The target is an HTH gntR-type domain-containing protein from a Synergistaceae bacterium. Its site is a mostly helical surface near the C-terminal end of the sequence, where nonpolar side chains lie among charged ones.

Target sequence: MTSPGAATVRRRVLSDDVVEHLIDMILNGTFQPGEKIVELQAAKALDVSQATVREALRELEAQGFLESRPFRGTYVRKFTLEGLEDYFRTRTELEVLAVRWSAESAFSKMDGTYLKECLFNMRRFVDEQDHVAFRKKDMEFHRAIVQGSGSDSLAAAWSALNHSYWAYFGLHFEQAQYNLRDQLEKHRVIYDILFSGDSNMFMRAITAHYVDIGVIVESLH

Starting minibinder, 64 residues: SERRKKVIEKARETMRSSFKEIKELLKEKLKNGGINEELAERIIKALDKDIESYEDFLDKLEKK

Predicted complex (target, then binder):
Amino acid sequence: MTSPGAATVRRRVLSDDVVEHLIDMILNGTFQPGEKIVELQAAKALDVSQATVREALRELEAQGFLESRPFRGTYVRKFTLEGLEDYFRTRTELEVLAVRWSAESAFSKMDGTYLKECLFNMRRFVDEQDHVAFRKKDMEFHRAIVQGSGSDSLAAAWSALNHSYWAYFGLHFEQAQYNLRDQLEKHRVIYDILFSGDSNMFMRAITAHYVDIGVIVESLH
Amino acid sequence: SERRKKVIEKARETMRSSFKEIKELLKEKLKNGGINEELAERIIKALDKDIESYEDFLDKLEKK
């Protein structure tokens, strides 16, 4: 039987419902980019306690949709389509560079076992239709590729990217009936290419993926 | 819109070119024994499925 108490489980389920509702309000424009979210007003509007809203806002901040400003409160992040495209273009180039350096380095640390574990967990999250967990494991898959380069500087540069754009992108994919199974298979192809091909094949696969994302972003207009 | 058509046209060209180059690299590795045949076939099959789905999506987007 589980270790957590029933009250903790019920509270998390309720805040998960609030999280989904707040995400819908952000995506449909009820909460504008840059707008402050006031806990008391949100609690009244959603007919839930301030504690429940606070928990949901923390979760949304952790997912990258909100930002806290000291002494000012919690705000909706200002995502732009140009920023999304810039994020993915930059991320793509850093990941291509990581593979090239891995191929050139006697100290390559590419971990095929860990990458396979990521794919295994992603498959489980497809079966569960857990989009949040899938996106987090997807990020870990790509992070592991960069860490496999053996370059601390490259890993630091990749980590400095605003990865909340990935979470933002994923939400739009959910509304566009984003097929998690298809995304799992695309990552399996990336894995196969990474361990059986060369950096040119990896670059082509990632470049094609980047073009996909740009088109899908355009479709959201 | 004209912007949408330009994005779609570039996407078609880039996708087709990238997948063609991947297939050419796979064929070269097969000739040299640098890749398992079953693995190469799996990758090619997945890419073919991807481009079919992508072309269909682009067609729908273009009409939008």
């Amino acid at each position: 039987m589980t270790s957590p108490g029933a009250a903790t489980v019920r509270r998390r389920v309720l805040s998960d419902d609030v999280v989904e509702h707040l995400i819908d309000m952000i995506l449909n424009g009820t909460f504008q980019p840059g707008e402050k979210i006031v806990e008391l007003q949100a609690a009244k509007a959603l007919d839930v306690s301030q504690a429940t809203v606070r928990e949901a806002l923390r979760e949304l901040e952790a997912q990258g949709f909100l930002e806290s400003r000291p002494f000012r409160g919690t705000y909706v992040r200002k995502f732009t389509l140009e920023g999304l495209e810039d994020y993915f273009r930059t991320r793509t180039e850093l990941e291509v560079l990581a593979v090239r350096w891995s191929a050139e380095s006697a100290f390559s640390k590419m971990d095929g076992t860990y990458l396979k574990e990521c794919l295994f967990n992603m498959r489980r999250f497809v079966d569960e239709q857990d989009h949040v967990a899938f996106r987090k494991k997807d990020m870990e898959f790509h992070r592991a590729i960069v860490q496999g380069s053996g370059s601390d500087s490259l890993a630091a540069a990749w980590s400095a990217l605003n990865h909340s754009y990935w979470a933002y992108f994923g939400l739009h994919f959910e509304q566009a009936q984003y097929n998690l199974r298809d995304q799992l298979e695309k990552h399996r192809v990336i894995y196969d290419i990474l361990f059986s091909g060369d950096s040119n094949m990896f670059m082509r696969a990632i470049t094609a993926h980047y073009v996909d994302i740009g088109v899908i972003v355009e479709s959201l207009h | 819109s004209e912007r949408r058509k330009k994005v779609i046209e570039k996407a078609r060209e880039t996708m087709r070119s990238s997948f063609k180059e991947i297939k050419e690299l796979l064929k070269e590795k097969l000739k040299n024994g640098g890749i398992n045949e079953e693995l190469a076939e799996r990758i090619i099959k997945a890419l073919d499925k991807d481009i079919e789905s992508y072309e269909d999506f682009l067609d729908k987007l273009e009409k939008k």

Every structure and binding outcome here comes from prediction rather than measurement.

The binder lays two helices across the site. On the first, I22 rests against target M201, R204 and A205, and E21 forms a salt bridge with target R204. On the second, I43 meets target D192 and I193, while Y54, F57 and L58 cover the stretch from target V211 to V215. Each design is made from the baseline, meaning the best design so far, and is compared with it. Substitutions are always in the binder.

We begin with R to V at position 4 and I to V at position 43. Our calculations indicate that the pair strongly disfavors complex formation. In the baseline, R4 only grazes target E218 and H221, whereas I43 sits against target D192 and I193. Valine is one carbon smaller than isoleucine and may leave a gap there. However, the variant has no reliable bound model, and the two effects cannot be separated.

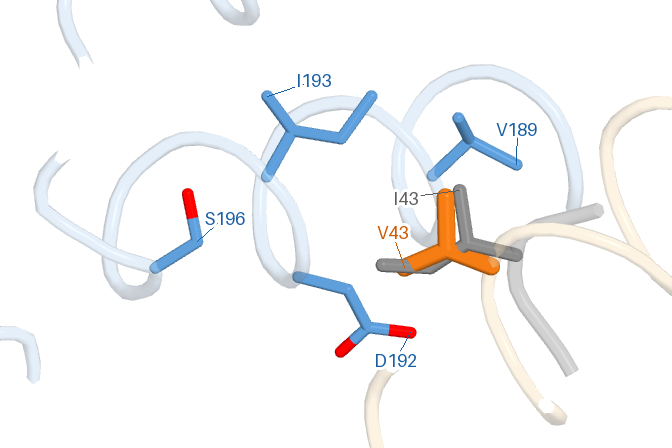
I to V at binder position 43 near target D192 and I193, with the old side chain gray, the new one orange and target residues blue. In every panel, a dashed line is a polar contact in that particular model; the text follows the consensus of the predictions, so the two can differ.

The next design combines R to K at position 4, S to W at position 18 and F to M at position 57. Following these substitutions, the target is predicted to be bound far worse than by the baseline. Binder R4 is peripheral, S18 lies against target R204, and F57 touches target V215. A bulky tryptophan might crowd the first helix away from the site, but without a dependable placement of the variant, that remains a guess.

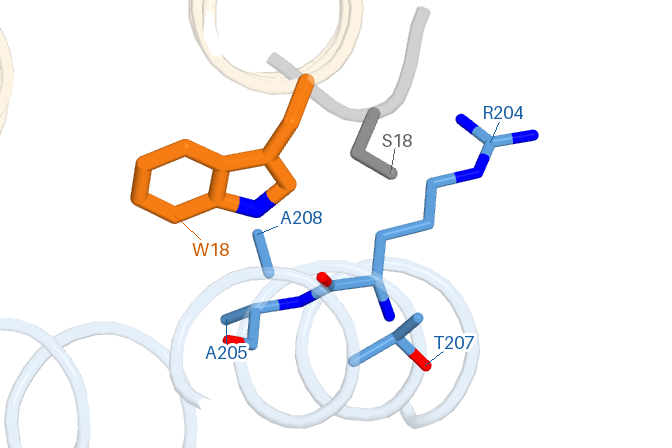
S to W at binder position 18, with target R204, A205, T207 and A208.

Now take E to S at position 21 with L to I at position 47. The thing to know about this pair is that it greatly weakens the predicted interaction. Binder L47 hardly reaches target V189, while E21 both leans on target R204 and pairs with its charge. Serine is short and neutral, so the missing salt bridge is a reasonable suspect, although no trustworthy complex emerges to show it.

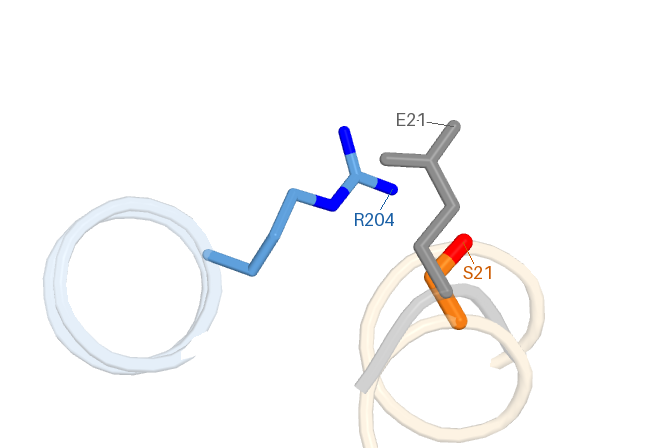
E to S at binder position 21, beside target R204.

Another design has E to H at position 21 and K to R at position 64. Its modelled interaction loses strength against the baseline. Binder K64 is in the terminal loop and has no lasting target contact. Histidine is larger than serine but likewise offers no negative charge to target R204. The binding geometry is again uncertain, yet both designs altering position 21 are consistent with a useful role for glutamate.

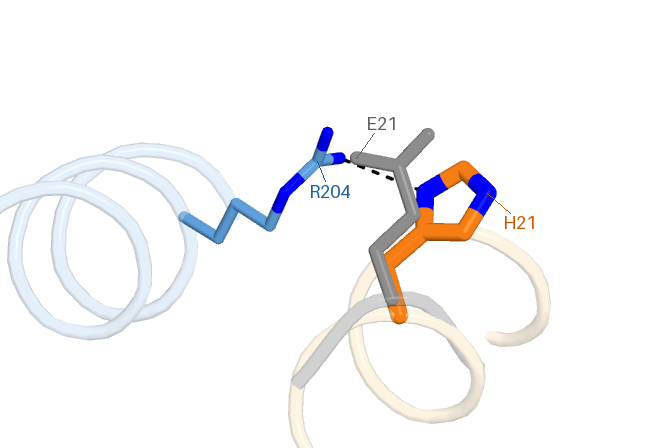
E to H at binder position 21, beside target R204.

Consider I to R at position 22 and K to T at position 29. Swapped into the baseline, they severely impair predicted binding. Binder I22 nestles among target M201, R204 and A205, and K29 lies along target G197 and M201. Arginine would bring a positive charge into a largely nonpolar spot beside another arginine, and threonine has less reach than lysine. Either could explain why the variant finds no convincing place on the target.

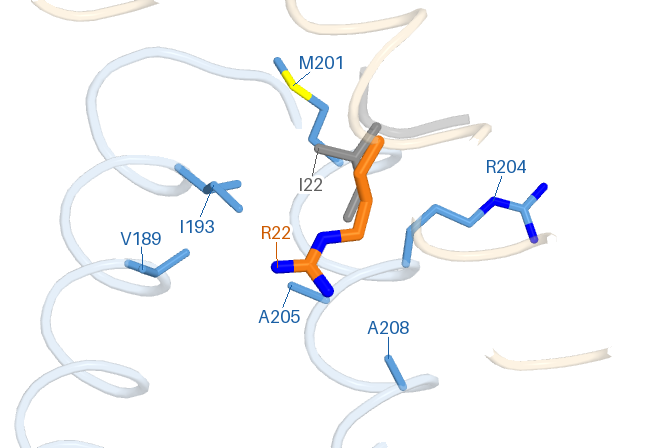
I to R at binder position 22, with the variant overlaid on the earlier design's pose, near target I193, M201, R204 and A205.

Next come L to I at position 25 and A to R at position 46. Our calculations indicate that together they favor complex formation. Binder I25 keeps the leucine's contacts with target N200 and M201. On the second helix, A46 only brushes target V189, but R46 lies along target R188 and V189 and forms salt bridges with target E185 and D192. Those two acids plausibly outweigh repulsion from R188, though the arginine is not tested alone. Elsewhere, binder K29 gains a salt bridge with target D198. This design becomes the baseline.

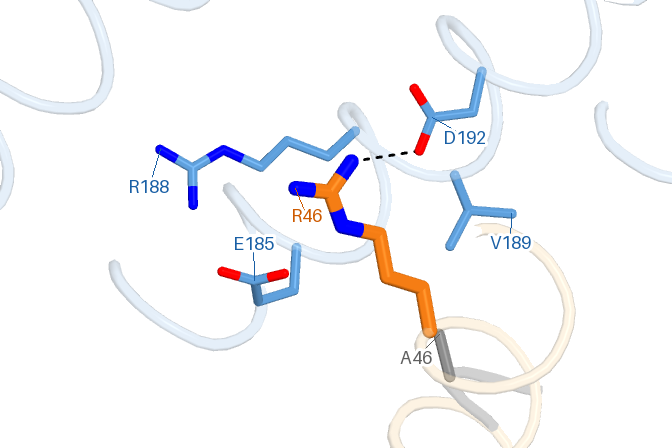
A to R at binder position 46, with target E185, R188, V189 and D192.

Following F to T at position 57, the target is expected to be bound about as well as by the baseline. The F57 ring, which in this baseline rests on target D212 and I216, gives way to a small side chain that just skims target V215. Some other contacts fade, while binder S18 regains its contact with target R204. The ring therefore seems dispensable here, but the baseline keeps it.

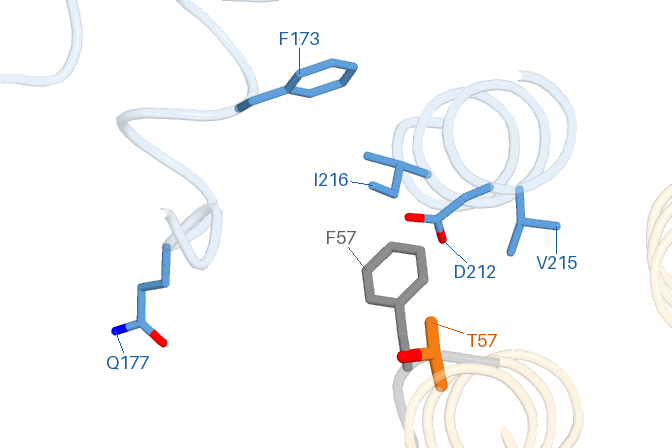
F to T at binder position 57, near target D212, V215 and I216.

The thing to know about K to R at position 60 is that it strengthens the predicted interaction. Both side chains are positive, and both scarcely reach target Q177 from the second helix. Farther away, binder S18 picks up target R204 and binder M15 loses target V211. These contacts do not explain the gain. R60 is carried forward.

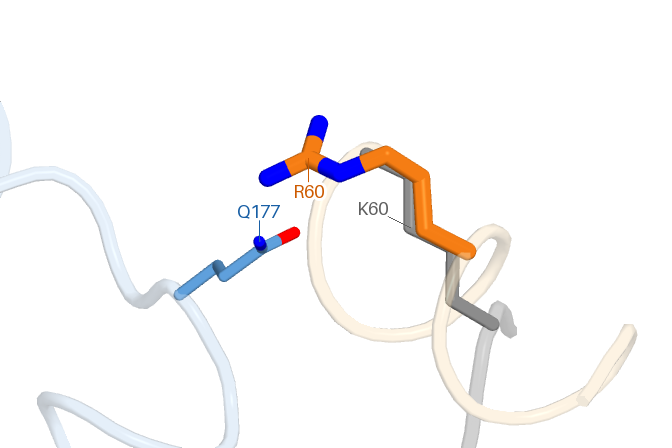
K to R at binder position 60, beside target Q177.

Back on the first helix, we pair I to M at position 25 with K to Y at position 29. The computed interaction loses a great deal of strength against the baseline. Binder I25 covers target N200 and M201, and K29 touches target M201 while bridging to target D198. Tyrosine cannot form that salt bridge, and methionine is more flexible than isoleucine. Either may matter, since the new contacts cannot be modelled reliably.

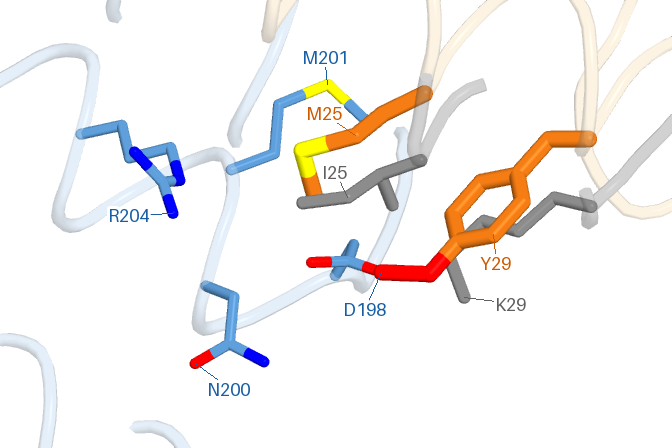
I to M at binder position 25 and K to Y at position 29, with target D198, N200, M201 and R204.

Now take M to K at position 15, S to L at position 18 and L to I at position 47. Introduced into the baseline, the three boost predicted binding. Where M15 makes only glancing contact with target V211, K15 forms a salt bridge with target D212, despite the nearby positive charge of target K186. L18 extends the serine's contact with target R204 to T207 and A208, suggesting room for a medium-sized nonpolar group. I47 touches target V189 less than leucine does. All three enter the baseline.

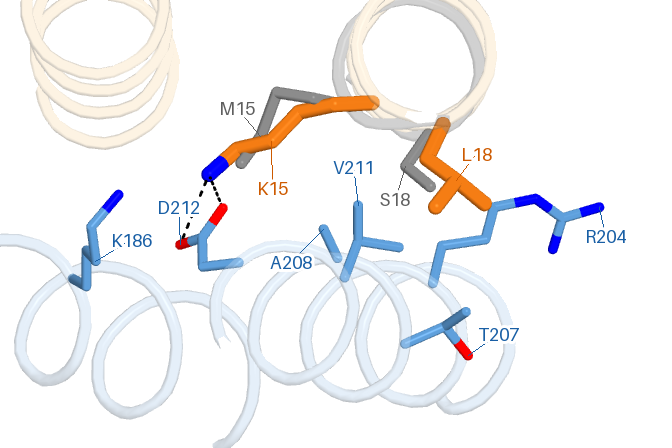
S to L at binder position 18 and M to K at position 15, near target K186, R204, T207, A208 and D212.

Our calculations indicate that K to S at position 15 disfavors complex formation. Serine makes no persistent target contact, so the salt bridge to target D212 disappears, and a new hydrogen bond from binder S53 to target D182 apparently does not compensate. Because this substitution stands alone, it gives more direct evidence that the lysine contributes, and K15 stays.

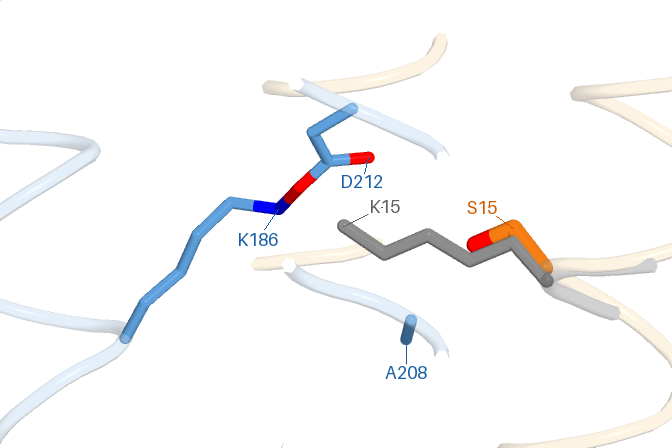
K to S at binder position 15, with target K186, A208 and D212.

With D to I at position 50, the target is predicted to be bound about as well as by the baseline. Binder D50, on the second helix, pairs with target K186 but also sits near the negative target D212. Isoleucine gives up both the attraction and the repulsion and settles against target E185, K186 and V189. Long charged side chains have carbon stems that can accept such packing. The trade appears roughly even, and the baseline is unchanged.

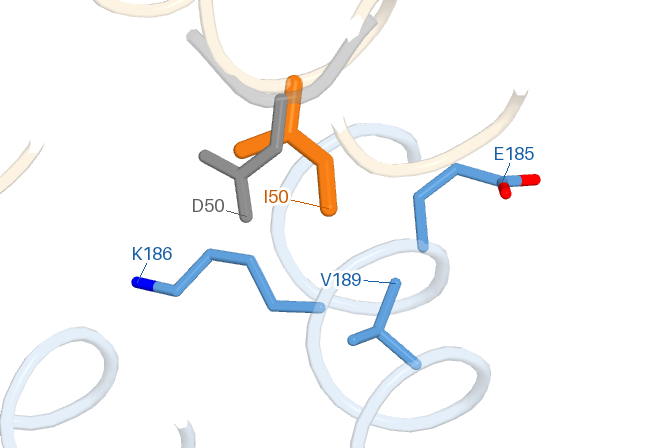
D to I at binder position 50, with target E185, K186 and V189.

As for L to Y at position 61, the point is that it leaves the predicted interaction essentially alone. Near the end of the second helix, L61 touches target S219. Tyrosine adds contact with target V215 and a hydrogen bond to the backbone of target S219. Added contacts need not bring a net benefit, and L61 remains.

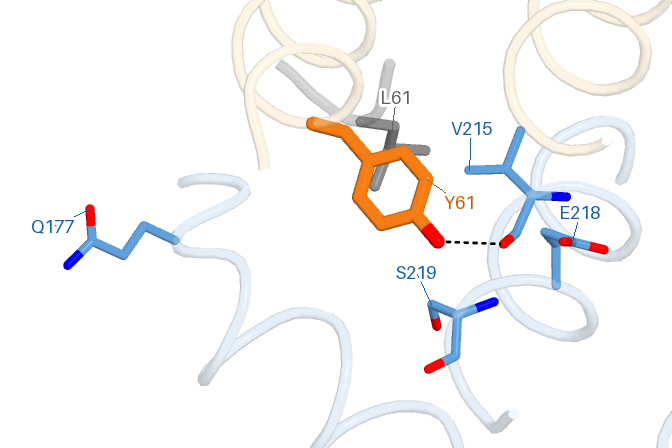
L to Y at binder position 61, near target V215, E218 and S219.

Next, D to I at position 50 is combined with Y to F at position 54. The modelled interaction gains strength over the baseline. I50 again lies against target E185, K186 and V189, and binder S53 again hydrogen-bonds to target D182. F54 rests on target D212, just as tyrosine does. Since I50 alone is neutral, removing the hydroxyl seems to help, at least alongside I50. The contacts do not show why, though a less polar ring may be easier to bury. Both substitutions are kept.

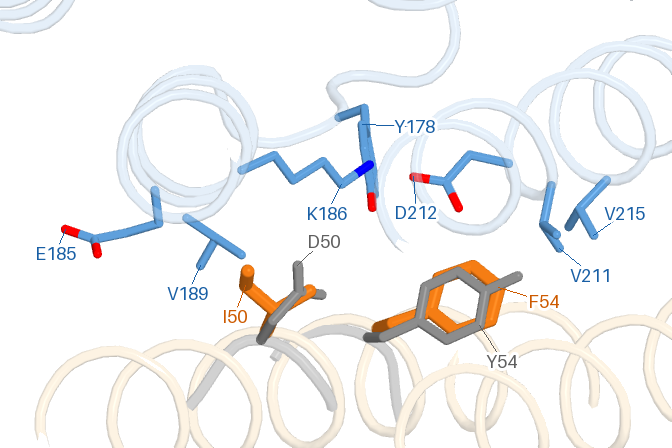
D to I at binder position 50 and Y to F at position 54, near target E185, K186, V189 and D212.

Consider L to I at position 18 with L to F at position 26. Placed in the baseline, they sharply impair predicted binding. I18 meets the same target residues as leucine, namely R204, T207 and A208, and F26 adds target I193 to the existing contact with M201. Meanwhile, binder K29 loses its salt bridge to target D198, and binder K15 no longer touches target A208. The larger ring or the altered branching may shift the first helix, but neither is tested alone.

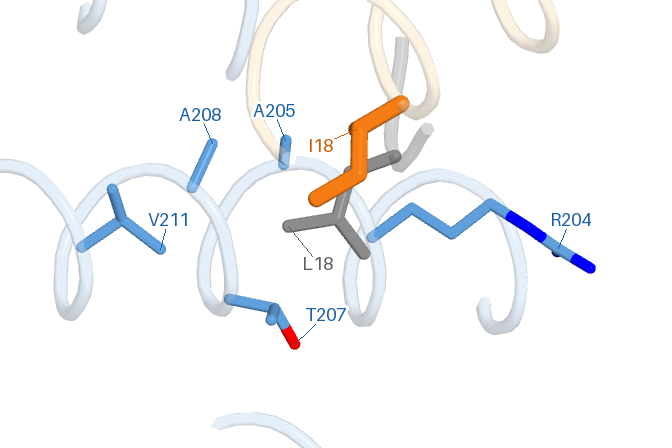
L to I at binder position 18, near target R204, T207 and A208.

The best design overall is thus the baseline carrying K15, L18, I25, R46, I47, I50, F54 and R60. It is predicted to bind far better than the starting design, and its interface is modelled with confidence.

Final sequence: SERRKKVIEKARETKRSLFKEIKEILKEKLKNGGINEELAERIIKRIDKIIESFEDFLDRLEKK

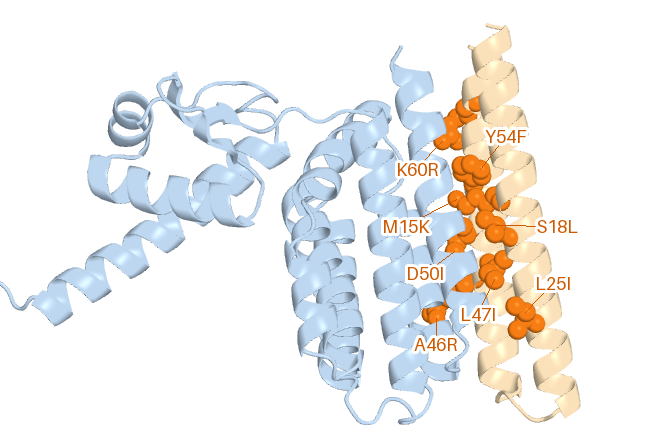
The whole final complex, with the target pale blue, the binder pale orange and side chains that differ from the start as orange spheres.

The predictions favor a nonpolar binder face bordered by matching charges. On the first helix, that means medium-sized aliphatic side chains, L18, I22, I25 and L26, over the target stretch from N200 to A208. On the second, it means I43 against target I193, I50 against target V189 and an accompanying F54. The favored charge pairs are binder K15 with target D212, binder E21 with target R204, binder K29 with target D198, and binder R46 with target E185 and D192. Of these, only K15 is tested by a single substitution. Arginine is also preferred at binder position 60, for unclear reasons, while positions 57 and 61 tolerate the replacements tried.

The predictions argue against removing those charge partners. Less certainly, because the substitutions come in groups, they also argue against a charge at binder position 22, a smaller side chain at 43 and aromatic bulk at 18 or 26.